# Mutating a minibinder against a bacterial universal stress family protein

The target, a bacterial universal stress family protein: MDMDIQNAETKDLSAREEEVIDAELSVAERVGRRGDGGVYLVVADESDEFNLALRYAARMAQSNRGHVGILHVISLDDVQQWSGVENRMKRELREQSEKFIWSMAKRVNELNGMIPAIYVREGDAKHDVMIDLINEDMTIKMLVLGASASSSGPGPTVAYFTGKGLAKMRVPVVVVPGHLESQKIDAITS

The starting binder, 64 residues long: MGEITASEKNGRVNMELEWYYDDDDDDDDDDDDDSDEDFELFYKALKEFFELFEEAVERRRRRQ

The binder's second strand pairs with the target strand running from I118 to E122. The binder's helix lies across a largely hydrophobic target surface that includes W82, I101, W102 and I115, bordered by the charged K90, R94 and E98.

All structures and binding outcomes here are computed estimates, not measurements. Each variant is made from the baseline, the best design so far, and its mutations carry forward only if it improves on that design. Mutated positions always belong to the binder.

## E to T at position 16

E16 touches target Y119 and sits near the like-charged D137. All told, this variant is predicted to bind more strongly, and it becomes the baseline.

T16 keeps the Y119 contact and hydrogen-bonds to target R121. The binder shifts, and its E18 gains a salt bridge to target R30. Reduced repulsion and the new polar contacts may both help.

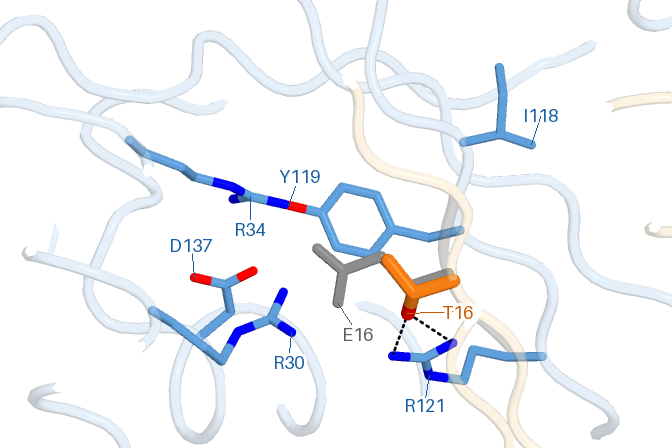
E to T at position 16, with the old side chain gray, the new one orange, and target residues including Y119, R121 and D137 blue. The close-ups each come from a single predicted structure, whose polar contacts are dashed; a bond that most other predictions lack is treated as absent in the text.

## N to F at position 14

N14, on the pairing strand, rests against target R121. With phenylalanine here, affinity is expected to decrease.

F14 still touches R121, so the contacts offer no clear explanation, although a bulky ring may fit poorly here.

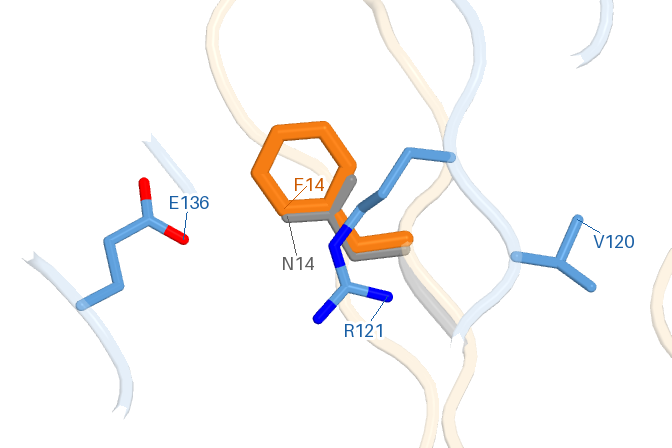
N to F at position 14, with target V120, R121 and E136.

## Y to F at position 20, L to V at 41, L to S at 52

Strand residue Y20 grazes target R33. In the helix, L41 grazes target I5, and L52 has no lasting contact. When it comes to these mutations, predicted binding gets worse.

F20 lies against R33, while V41 and S52 make no consistent target contact. Losing the leucines might destabilize the helix, but no single cause is isolated.

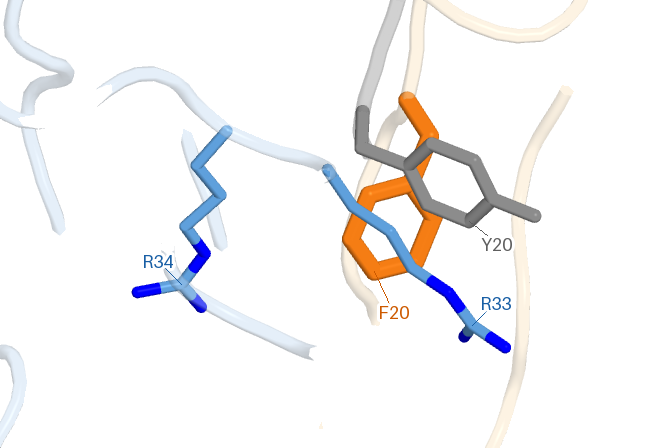
Y to F at position 20, with target R33 and R34.

## V to P at position 13, N to L at 14, E to W at 18

Along the strand, V13 makes a backbone hydrogen bond to target E122, N14 touches R121, and E18 forms salt bridges with target R30, R33 and R34. The variant's affinity is estimated to be lower than the baseline's.

P13 touches E122 without the hydrogen bond, and L14 still meets R121. W18 exchanges the salt bridges for contact with target R34, V39, H67 and A117. Either the lost charge or proline, which lacks a backbone NH, could be responsible.

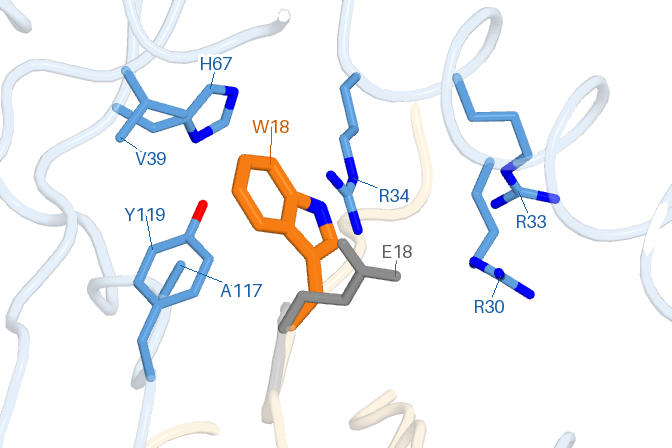
E to W at position 18, with target R30, R33, R34, V39, H67 and A117.

## R to K at position 12, K to Q at 44, R to N at 61

Strand residue R12 contacts target L76 and E122. In the helix, K44 has no regular partner and R61 touches target S83. These mutations leave predicted binding essentially unchanged, so the baseline stays.

K12 only brushes E122, Q44 remains unengaged, and binder K47 loses its salt bridge to target E98. A new hydrogen bond from N61 to S83 may offset these losses.

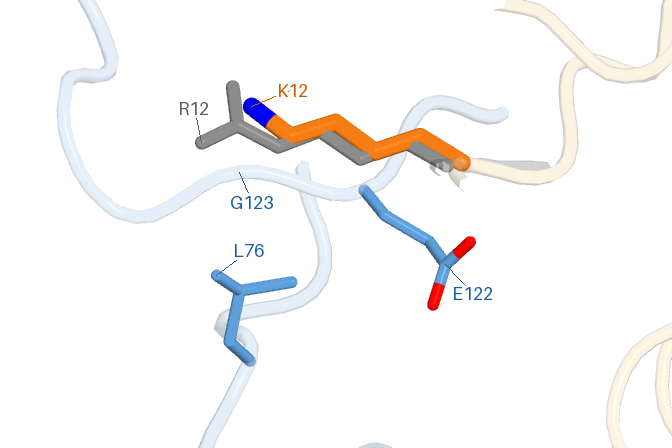
R to K at position 12, with target L76, E122 and G123.

## N to S at position 14, E to Q at 54, R to D at 61

N14 touches target R121, and R61 touches target S83. Helix residue E54 hydrogen-bonds to target W82, contacts K90 and forms a salt bridge with R94. Overall, the variant is predicted to bind more strongly, and all three mutations carry forward.

S14 hydrogen-bonds to R121, D61 to S83, and Q54 to the W82 backbone while still touching K90 and R94. Binder F49 also gains contact with target I118. Together, these gains plausibly outweigh the lost salt bridge.

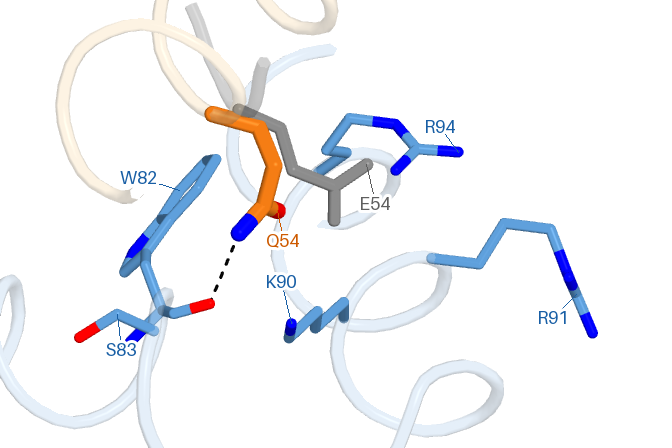
E to Q at position 54, with target W82, S83, K90 and R94.

## Y to R at position 21, K to R at 47, F to L at 53

Loop residue Y21 touches target M114 and hydrogen-bonds to the I115 backbone. In the helix, K47 pairs with target E98, and F53 covers target I74, W82 and V120. With these mutations, affinity is expected to fall.

R47 preserves the salt bridge, but R21 bonds to the target G113 backbone instead, and L53 no longer reaches I74. Losing aromatic packing is a likely cost.

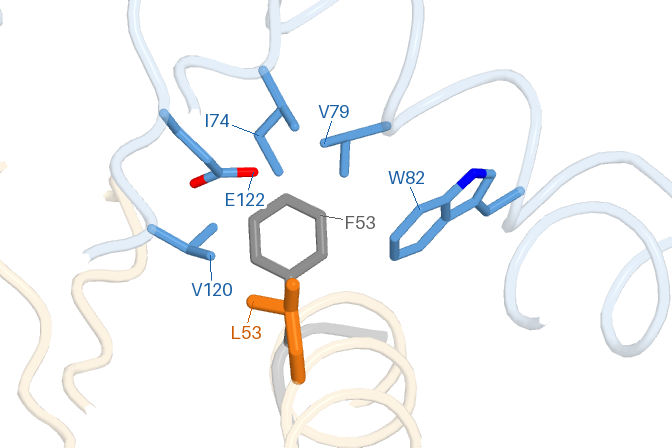
F to L at position 53, with target I74, W82 and V120.

## Y to M at position 20, F to E at 50, R to K at 60

Y20 touches target R33, helix residue F50 nestles among target S97, E98, I101 and V120, and R60 pairs with target E122. Here, predicted binding gets far worse.

M20 and K60 retain those contacts. E50 hydrogen-bonds to S97 and touches target R94 and E98, but loses I101 and V120. Placing a carboxylate in a partly hydrophobic site beside E98 is probably costly.

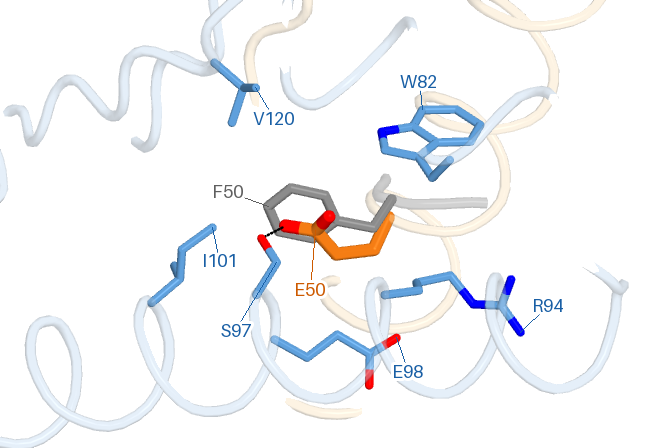
F to E at position 50, with target R94, S97, E98, I101 and V120.

## M to V at position 15

Strand residue M15 hydrogen-bonds through its backbone to target V120 and R121. This variant's affinity is estimated to be far below the baseline's.

V15 keeps those bonds, but the binder shifts and its Q54 loses the target W82 backbone bond and the R94 contact. The local contacts do not explain the drop; methionine may help position the strand against the binder's helix.

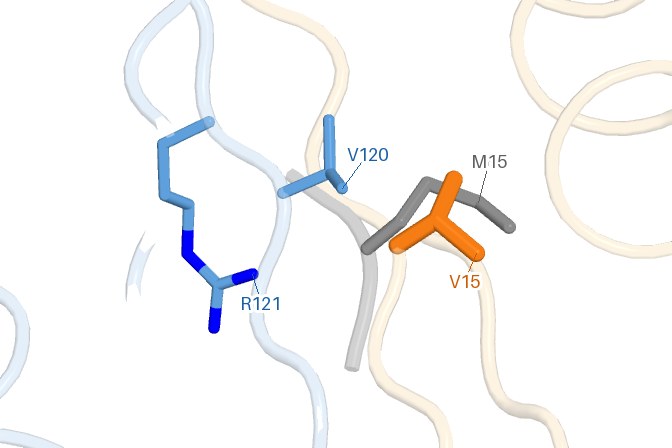
M to V at position 15, with target V120 and R121.

## E to W at position 3, E to W at 18, F to M at 42

E3, on the first strand, grazes target L13. E18 pairs with target R34 near D137, and helix residue F42 contacts target W102, A105, I115 and I118. These mutations greatly weaken predicted binding.

W3 meets target R30, and W18 lies against target V39, A117 and Y119 with no salt bridge. M42 loses I118, while binder F39 loses A105 and I115. Both lost charge pairing and looser helix packing may contribute.

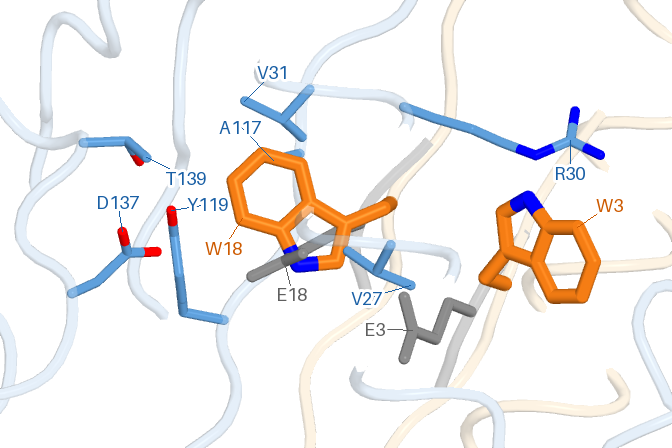
E to W at positions 18 and 3, with target R30, A117, Y119 and D137.

## D to L at position 26

D26 lies in the acidic loop without a persistent target contact. All told, the variant is predicted to bind about as well as the baseline.

L26 finds no partner either, which probably explains the indifference.

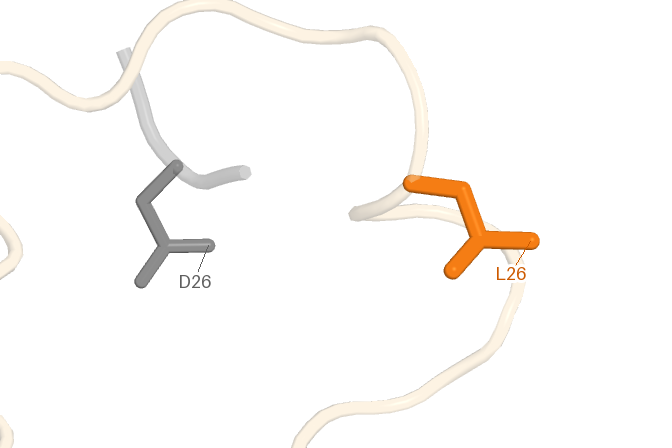
D to L at position 26, with the old binder overlaid on the new pose and no target residue near enough to draw.

## W to F at position 19, F to L at 50, Q to E at 54

Strand residue W19 touches target I115. F50 contacts target S97, E98, I101 and V120, and Q54 bonds to the target W82 backbone. With these mutations, affinity is expected to decrease sharply.

F19 keeps I115, but L50 loses I101 and V120. E54 regains its salt bridge to target R94 while losing the backbone bond. As with glutamate at position 50, lost hydrophobic contact is a plausible cause, though neither variant isolates it.

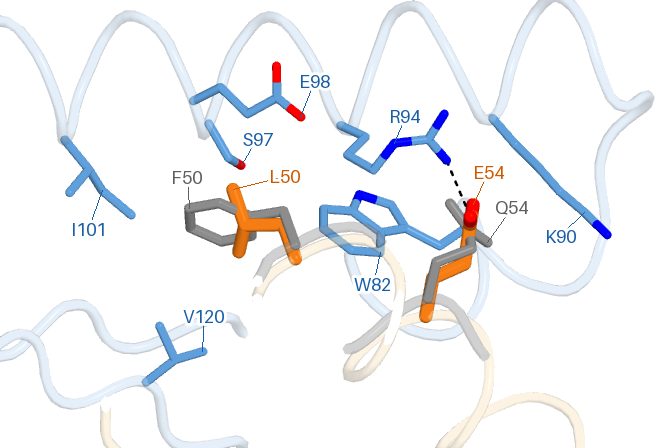
F to L at position 50 and Q to E at 54, with target W82, R94, I101 and V120.

## D to A at position 27

D27, also in the acidic loop, has no stable target partner. When it comes to this mutation, predicted binding stays about where it was.

A27 is likewise unengaged, suggesting that this charge matters little to the interface.

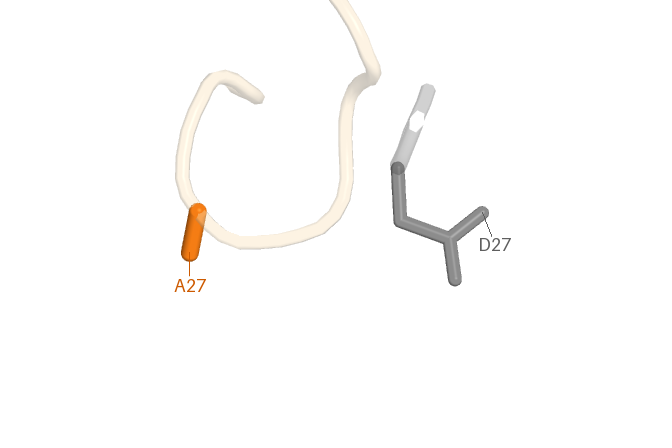
D to A at position 27, with the old binder overlaid on the new pose and no target residue near enough to draw.

## Y to L at position 20, E to M at 48, L to V at 52

Y20 rests against target R33, while helix residues E48 and L52 lack lasting target contacts. The variant's affinity is estimated to be close to the baseline's.

L20 only skims R33, M48 and V52 remain unengaged, and binder S14 loses its hydrogen bond to target R121. Neither that bond nor a ring at position 20 appears essential.

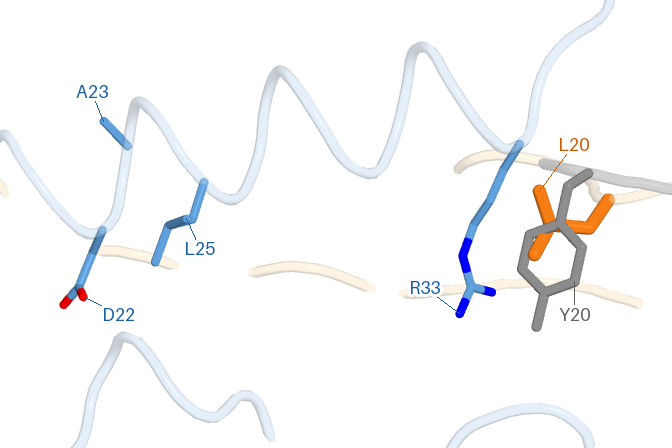
Y to L at position 20, with target D22, A23, L25 and R33.

## D to V at position 22, F to Y at 39, L to A at 46

Loop residue D22 has no regular partner. In the helix, F39 contacts target W102, A105, K106, N109 and I115, and L46 contacts target E98, I101 and W102. These mutations greatly weaken predicted binding.

V22 stays unengaged. Y39 hydrogen-bonds to the K106 backbone but loses A105 and I115, and A46 merely brushes E98. The likely problem is poorer coverage of the target's hydrophobic surface.

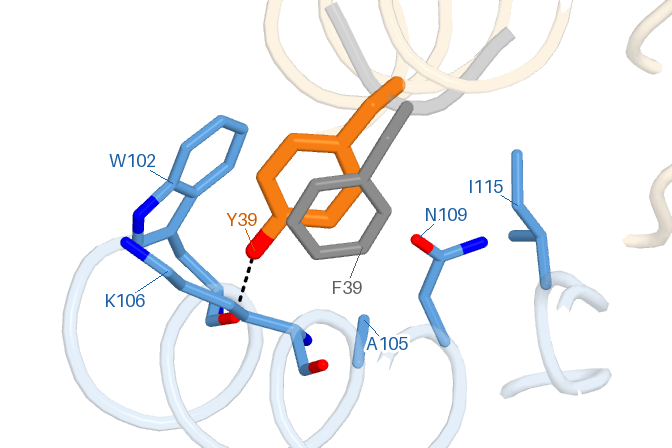
F to Y at position 39, with target W102, A105, K106, N109 and I115.

## S to N at position 35, F to M at 39, Y to K at 43

Early in the helix, S35 grazes target G113, F39 fills the patch between target W102 and I115, and Y43 touches W102. Taken together, these mutations give a variant predicted to bind more strongly, and it becomes the baseline.

N35 hydrogen-bonds to target N109, M39 keeps all the old contacts except A105, and K43 still touches W102. Binder F50 gains target H72 and R94, although binder S14 loses its hydrogen bond and K47 its salt bridge. The new bond and a reseated helix may explain the gain.

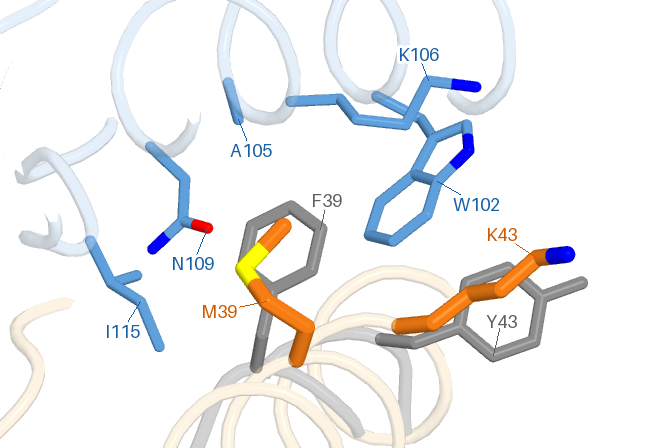
F to M at position 39 and Y to K at 43, with target W102, K106, N109 and I115.

## The final design and what the target wants

The best design overall: MGEITASEKNGRVSMTLEWYYDDDDDDDDDDDDDNDEDMELFKKALKEFFELFQEAVERRDRRQ

It carries S14, T16, N35, M39, K43, Q54 and D61. Its interface is modelled with confidence, and it is predicted to bind far better than the starting binder.

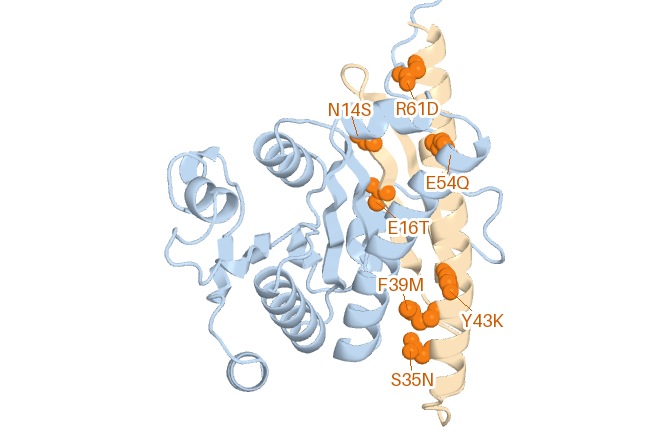
The final complex, with the target pale blue, the binder pale orange, and side chains that differ from the start as orange spheres.

The predictions favor a binder strand that pairs through M15 and L17 with target V120 and I118, beside a helix with large hydrophobic side chains. Binder F42, L46, F50 and F53 cover the target surface from I115 and W102 to W82, although each was mutated only alongside other positions.

Around this core, the predictions favor polar binder residues: T16 and S14 near target R121, N35 near N109, Q54 at the W82 backbone, D61 near S83, and an acidic E18 facing target R30 and R34. Only T16 shows its benefit in isolation.

They argue against valine at binder position 15 and phenylalanine at 14. Less directly, they disfavor proline at 13, tryptophan at 18, and shrinking or charging the helix's hydrophobic core. Loop positions 26 and 27 appear to offer little either way.